# Tuning a nanobody against a DUF4258 protein

The target was a DUF4258 domain-containing protein from Turneriella parva, possibly a single domain of it.

Target sequence: MDEKRFEFSGHAIRRMFEREISVNDVKQAVKANEVIAAYPDDKPLPSRLLFHRGKTGVTHVIAAFDAEHNSEIIISVYRPDPLLWDETLRQRK

Starting nanobody: QVQLQESGGGLVQAGGSLRLSCAASGSTSSINAAGWYRQAPGKQRELVAVIRDGLTSYADSVKGRFTISRDNAKNTVYLQMDSLRPEDTAVYYCNAPKFTPDGGSYWGQGTQVTVSS

In silico complex, binder last:
């Protein structure tokens, strides 16, 4: 079993703390890999927005895969705001 | 139930150091992350440092000056504050999220830090 590495930005760590999002929620979002948006022009690596519905609610994760180091870089983590997202929390209003 | 108690605040001259402690008591086995917030008069409370399973993160305004650490045997989280500046003056609060479906977190009562120029 090849173990994928995870690298959390300081921003992501603080957002996870403020929003009570666990490391496991983020790892499950990456494992399921339900991509709801792509950001091919992101620097230094292209990134993607992941959707995950877990026990504590829906989590959105912005991640970039670094193939050189076989690692997922977790850029941002948040709870989607229902004022900005539709009832599925997968599409912006 | 978990109770958090901060200590170590006080008055210090700019350039000085303080070490804050946050002791947890009660059903502490449910606590897996902790952080320090601060609130200066007239400002919103801000998260300044987080520790979780060895991962740490700091607000930009305190990076390189503040260090968060945890002693699991004592159920205590520390904030070492070096090179203090007058703008670090605030009430510092310890916080531990529950990470449960109901949400919420435990808060300490706060400890005053005052940095004089």
């Amino acid at each position: 079993m090849d173990e994928k590495r995870f690298e959390f930005s300081g921003h992501a760590i603080r957002r996870m703390f403020e929003r009570e999002i666990s490391v496991n929620d983020v790892k499950q979002a990456v494992k399921a890999n339900e991509v709801i948006a792509a950001y091919p022009d992101d620097k230094p690596l292209p990134s993607r927005l992941l959707f995950h519905r877990g026990k504590t609610g829906v989590t959105h994760v912005i991640a970039a895969f670094d193939a050189e180091h076989n690692s997922e870089i977790i850029i941002s983590v948040y709870r989607p705001d229902p004022l900005l997202w539709d009832e599925t929390l997968r599409q912006r209003k | 139930q978990v109770q958090l108690q901060e200590s170590g605040g006080g008055l210090v001259q700019a350039g000085g150091s303080l070490r804050l402690s946050c002791a947890a008591s009660g059903s502490t086995s449910s606590i897996n992350a902790a952080g320090w917030y601060r609130q200066a008069p007239g400002k919103q409370r801000e998260l300044v440092a987080v520790i979780r399973d060895g991962l740490t993160s700091y607000a930009d305004s305190v990076k390189g000056r503040f260090t968060i650490s945890r002693d699991n045997a004592k159920n205590t989280v520390y904030l070492q504050m070096d090179s203090l500046r007058p703008e670090d003056t605030a009430v510092y609060y310890c916080n531990a999220p529950k990470f449960t479906p109901d949400g919420g977190s435990y808060w300490g009562q706060g400890t005053q830090v005052t940095v004089s120029s």

Residues are numbered sequentially along each chain, without an antibody numbering scheme, and belong to the nanobody unless assigned to the target. All structures were predicted, and the binding outcomes were computed from them rather than measured.

The starting design sat across a target helix. Ala33, Tyr37, Leu47, Val50, Asn95 and Pro97 surrounded target Phe17. In CDR2, Ser57 and the Tyr58 backbone hydrogen-bonded to target Arg14, while Arg52 bonded to the backbone of target Ile21. In CDR3, Phe99 lay along the target loop from Glu20 to Ser22. This was the first template, meaning the best design so far, against which each new one was judged.

## 1. Thr56Asp + Phe99Leu + Ser105Asp

Thr56Asp + Phe99Leu + Ser105Asp was computed to be strongly unfavorable. No reliable pose emerged. The mutations removed an aromatic ring from the target loop and placed acids near target Ile13 and Glu20. A charge beside a hydrocarbon, or beside another acid, can be costly, but these effects could not be separated.

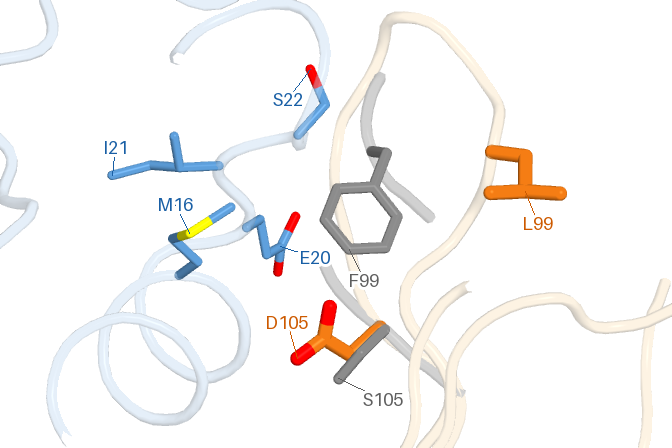
Phe99Leu and Ser105Asp are laid onto the template's pose near target Met16, Glu20, Ile21 and Ser22, with old side chains gray, new ones orange and target residues blue. In every panel, a dashed line is a polar contact in that particular model; the description keeps to bonds found in a majority of the models.

## 2. Tyr58His

Tyr58His was computed to be neutral, and the template stayed. Both residues hydrogen-bonded to target Arg14 through their backbone, which probably explains why exchanging the rings mattered little.

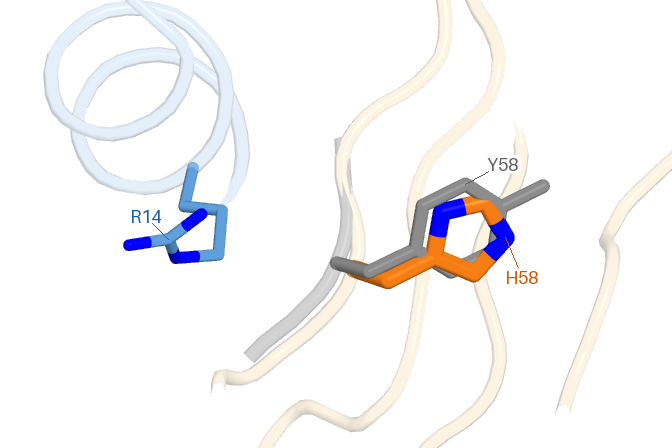
Tyr58His is shown with target Arg14.

## 3. Val50Met + Thr56Ile + Phe99Thr

With Val50Met + Thr56Ile + Phe99Thr, the nanobody was expected to be a much weaker binder. Its position became uncertain. Val50 had fitted against target Ile13 and Phe17, where a longer methionine might crowd, and threonine offered far less surface than Phe99. Position 56 had only grazed target Ile13.

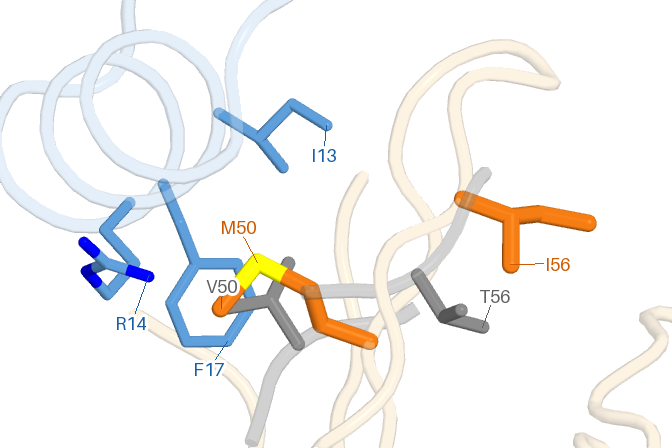
Val50Met and Thr56Ile appear with target Ile13, Arg14 and Phe17.

## 4. Ala33Ser

Ala33Ser was computed to be unfavorable. The CDR1 alanine had rested against target Phe17, and the serine design could not be placed with confidence. A hydroxyl may have suited that nonpolar spot less well, at least in this template.

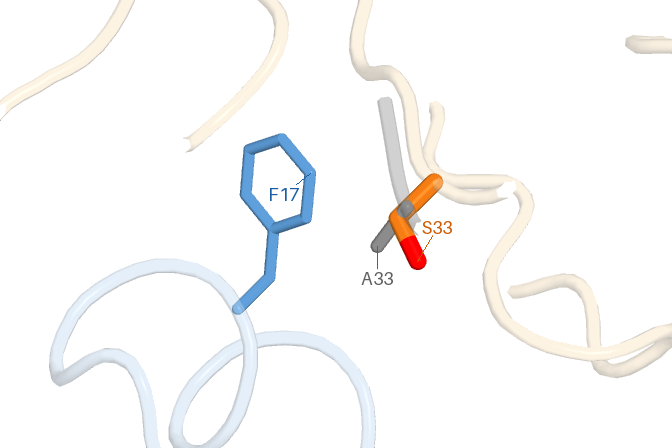
Ala33Ser is shown beside target Phe17.

## 5. Ala59Ser + Pro97Phe + Phe99Ile

Ala59Ser + Pro97Phe + Phe99Ile gave what was expected to be a far weaker binder. The model found no dependable arrangement. Ala59 had been peripheral, but Pro97 had touched target Phe17 and Glu20. Proline restricts the backbone, so replacing it along with Phe99 may have disturbed both the shape and the packing of CDR3.

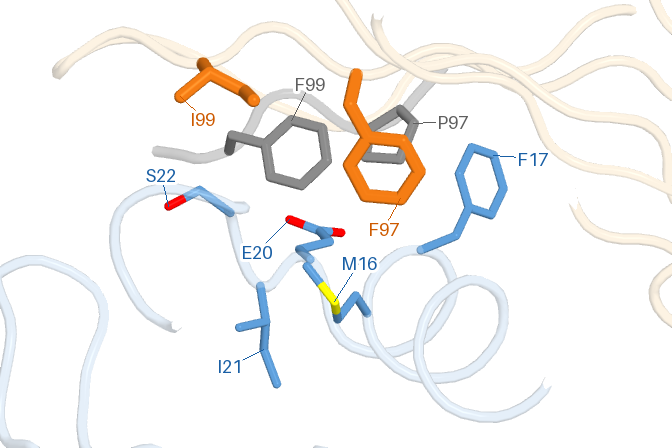
Pro97Phe and Phe99Ile are overlaid on the template's pose, with target Met16, Phe17, Glu20, Ile21 and Ser22.

## 6. Ala33Ser + Thr56Ile + Tyr58His

Ala33Ser + Thr56Ile + Tyr58His was computed to be favorable and became the template. Ser33 made no consistent contact, Ile56 still only brushed target Ile13, and His58 kept the backbone bond. Elsewhere, Val50 reached target Arg14 and Leu55 reached target Phe8, while Arg52 and Phe99 lost some packing.

These contacts did not clearly explain the gain. Ala33Ser alone had been unfavorable and Tyr58His neutral, so either Ile56 or the combination may have been responsible.

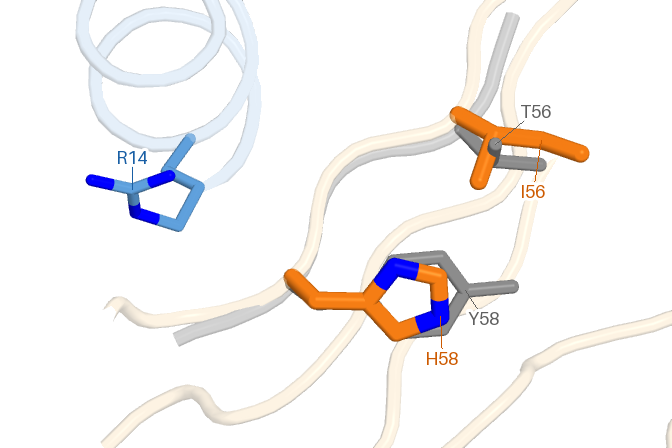
Tyr58His and Thr56Ile are drawn with target Arg14.

## 7. Arg52Ser

Arg52Ser was expected to make a stronger binder and was carried forward. It gave up the hydrogen bond to the backbone of target Ile21, and serine only skimmed target Val23. However, Asp53 and Leu55 now settled against that valine, and Phe99 regained target Glu20. The long, charged arginine had perhaps been a poor match for this largely nonpolar patch.

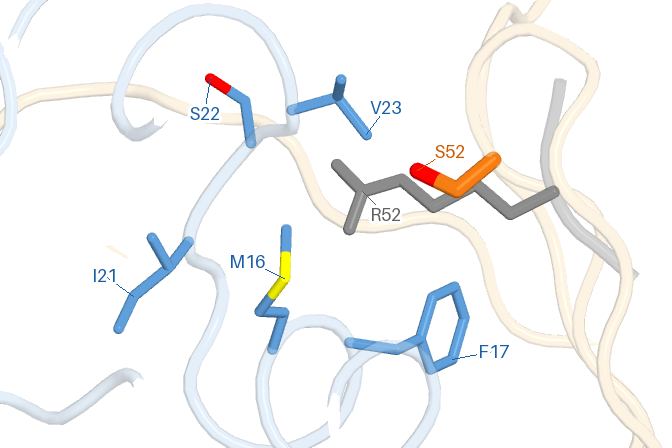
Arg52Ser appears with target Met16, Phe17, Ile21, Ser22 and Val23.

## 8. Gly35Trp

Gly35Trp was computed to be highly unfavorable. The CDR1 glycine had lain at the edge of target Phe17, and with tryptophan there the pose was unresolved. The large indole probably occupied space that the target's ring needed.

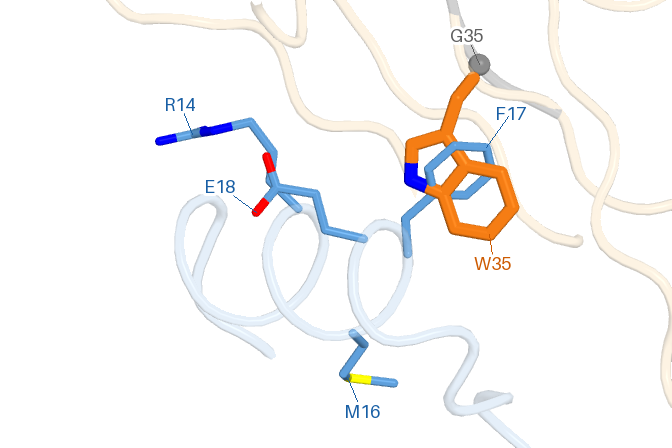
Gly35Trp is laid onto the template's pose near target Arg14, Met16, Phe17 and Glu18.

## 9. Val50Ile + Ala59Val + Phe99Met

Val50Ile + Ala59Val + Phe99Met was expected to yield a much weaker binder. Met99 still covered the target loop and added a backbone bond to target Glu20, while Val59 remained marginal. But Ile50 lost target Ile13, Leu47 lost target Phe17 and Glu18, and Ser57 lost its bond to target Gly10. Although Ser33 gained contact with target Phe17, the added bulk at 50 or 59 may have unseated the helix.

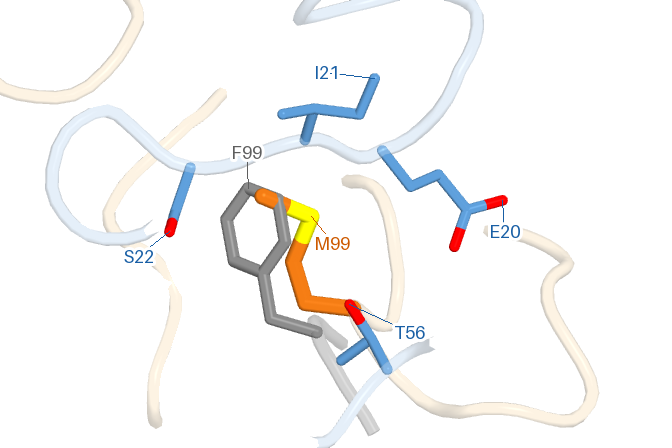
Phe99Met is shown with target Glu20, Ile21, Ser22 and Thr56.

## 10. Ser33Lys + Phe99Glu + Thr100Arg

Ser33Lys + Phe99Glu + Thr100Arg was computed to be very unfavorable. No trustworthy complex was predicted. Lysine brought charge near target Phe17, glutamate replaced a ring beside the acidic target Glu20, and arginine enlarged a residue that had just reached target Thr56. Any of these could have contributed.

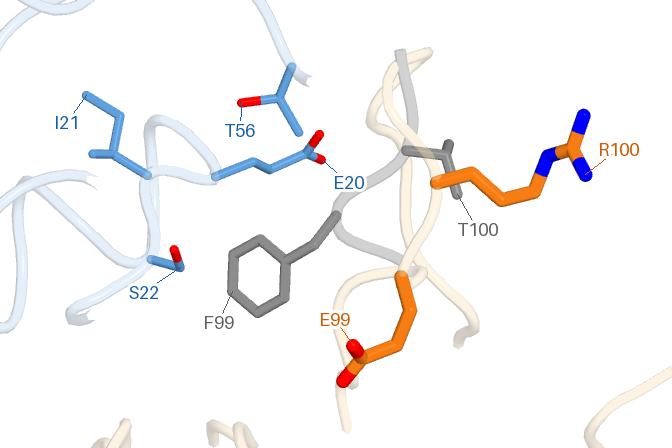
Phe99Glu and Thr100Arg are superimposed on the template's pose, with target Glu20, Ile21, Ser22 and Thr56.

## 11. Thr100Asp + Pro101Phe + Ser105Asn

For Thr100Asp + Pro101Phe + Ser105Asn, the expectation was a far weaker binder. Positions 100 and 101 lost their light contact with the target's Lys55–Thr56 loop. Asn105 formed a hydrogen bond to target Glu20, but Pro97 and Gly104 both let go of that residue. The new bond apparently could not compensate for a rearranged CDR3.

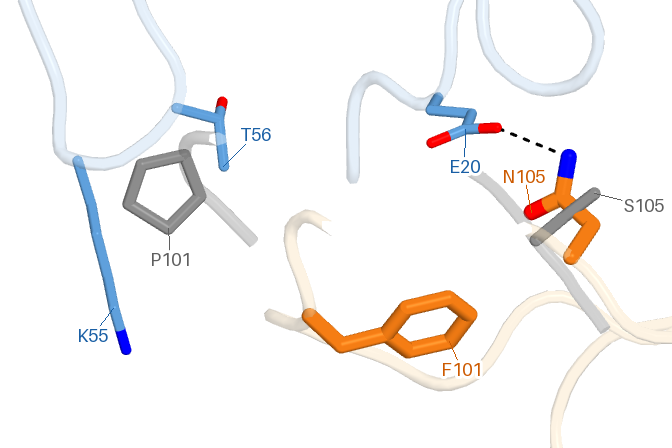
Ser105Asn and Pro101Phe are drawn with target Glu20, Lys55 and Thr56.

## 12. Ala34Lys + Ser52Leu + Gly103His

Ala34Lys + Ser52Leu + Gly103His was computed to be favorable, and all three mutations entered the template. Where serine had made little contact, Leu52 nestled among target Ile13, Met16, Phe17 and Val23. His103, replacing a marginal glycine, leaned on target Glu20 and bonded to the backbone of target Thr56. Lys34, like alanine, scarcely reached target Phe17.

The backbone bond to target Glu20 passed from Gly104 to Phe99, and Ser33 met target Phe17, while Val50 and Asn95 shed some packing. Filling a hydrophobic patch with leucine was a plausible source of the gain, though no mutation was tested alone.

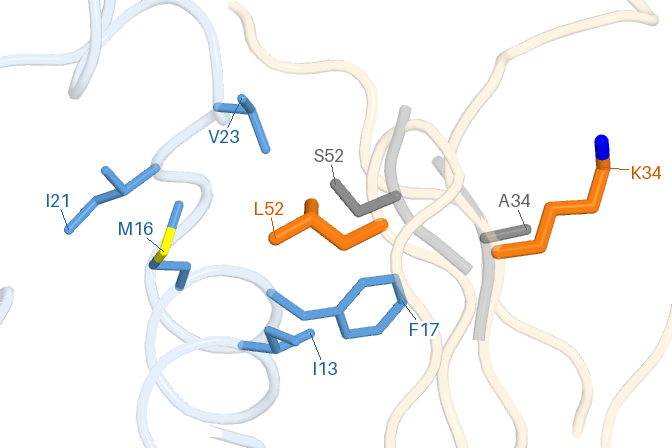
Ser52Leu and Ala34Lys appear with target Ile13, Met16, Phe17, Ile21 and Val23.

## 13. Ile56Phe + Pro97Asn + Pro101Glu

Ile56Phe + Pro97Asn + Pro101Glu was expected to be a much weaker binder. Phe56 stayed peripheral. Asn97 largely withdrew from target Phe17 and Glu20, and Glu101 formed no salt bridge with target Lys55, which the proline had lain against. Phe99 and His103 also lost their hydrogen bonds, suggesting that the prolines had helped hold CDR3 in shape.

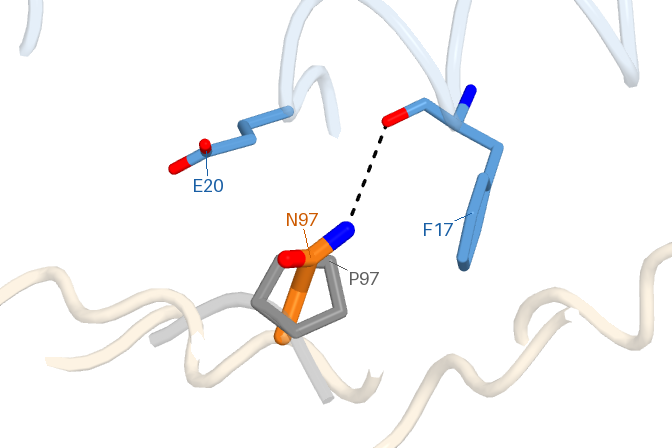
Pro97Asn is shown with target Phe17 and Glu20.

## 14. Val50Ile + Asp53Ser + Phe99Lys

Val50Ile + Asp53Ser + Phe99Lys was computed to be strongly unfavorable. The placement was too uncertain to read new contacts. In the template, Val50 had touched target Arg14 and Phe17, Asp53 had bonded to the backbone of target Val23, and Phe99 had covered the adjoining loop. As in designs 3 and 9, positions 50 and 99 changed together, leaving the cause ambiguous.

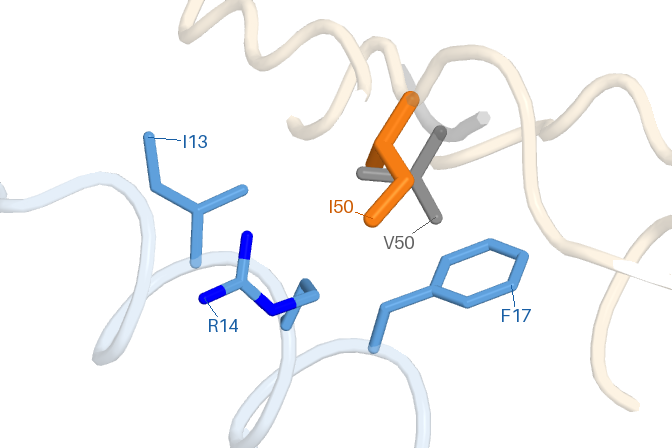
Val50Ile is drawn with target Ile13, Arg14 and Phe17.

## 15. Asp53Phe + Leu55Asn + His58Pro

Asp53Phe + Leu55Asn + His58Pro was expected to produce a weaker binder. Phe53 lay against target Ser22 and Val23 but could not make aspartate's hydrogen bond. The polar Asn55 kept target Ile13 while losing Phe8 and Val23, and Pro58 preserved the backbone bond. Leu52 and His103 also lost some contact. Together, these losses seemingly outweighed a new salt bridge between Asp60 and target Arg14.

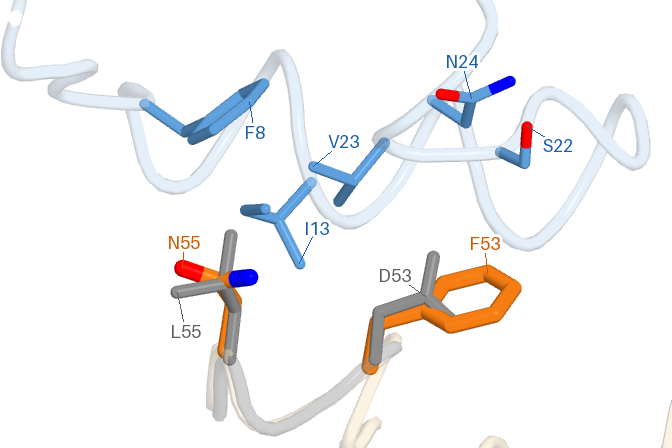
Leu55Asn and Asp53Phe appear with target Phe8, Ile13, Ser22, Val23 and Asn24.

## 16. Ser57Asp + His58Leu + Pro97Phe

Ser57Asp + His58Leu + Pro97Phe was computed to be highly unfavorable. Asp57 formed a salt bridge with target Arg14 but gave up serine's bond to target Gly10, and Lys63 approached the same arginine, pairing like charges. Leu58 and Phe97 retained their predecessors' contacts. Phe99 lost its backbone bond, and His103 switched its bond from target Thr56 to Glu20, so CDR3 may again have shifted.

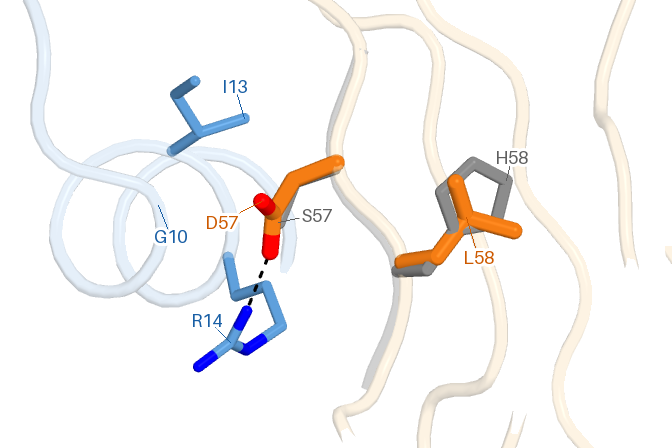
Ser57Asp and His58Leu are shown with target Gly10, Ile13 and Arg14.

## What the target favors

Design 12 was the best overall, carrying Ala33Ser + Ala34Lys + Arg52Leu + Thr56Ile + Tyr58His + Gly103His. Its interface was confidently predicted, and it was expected to be a much stronger binder than the start.

Final nanobody: QVQLQESGGGLVQAGGSLRLSCAASGSTSSINSKGWYRQAPGKQRELVAVILDGLISHADSVKGRFTISRDNAKNTVYLQMDSLRPEDTAVYYCNAPKFTPDHGSYWGQGTQVTVSS

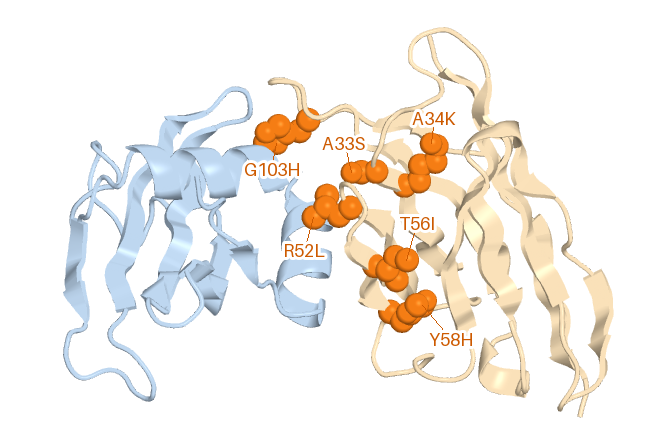
The final complex shows the target in pale blue and the nanobody in pale orange, with side chains that differ from the start as orange spheres.

The predictions favored a close fit around target Phe17, with Tyr37, Leu47, a compact Val50 and small residues at 33 and 35. Nonpolar Leu52 and Leu55 covered the neighboring hydrophobic patch. Ser57 and Asp53 supplied short polar side chains that bonded to the target's backbone, while position 58 worked through its own backbone and accepted either tyrosine or histidine.

In CDR3, the predictions favored Pro97, an aromatic Phe99, Pro101 and His103. Every design that replaced Val50, Phe99 or either proline fared much worse, although always alongside other mutations. The predictions argued against crowding target Phe17, putting arginine at 52, or gaining a salt bridge at the cost of existing packing and hydrogen bonds.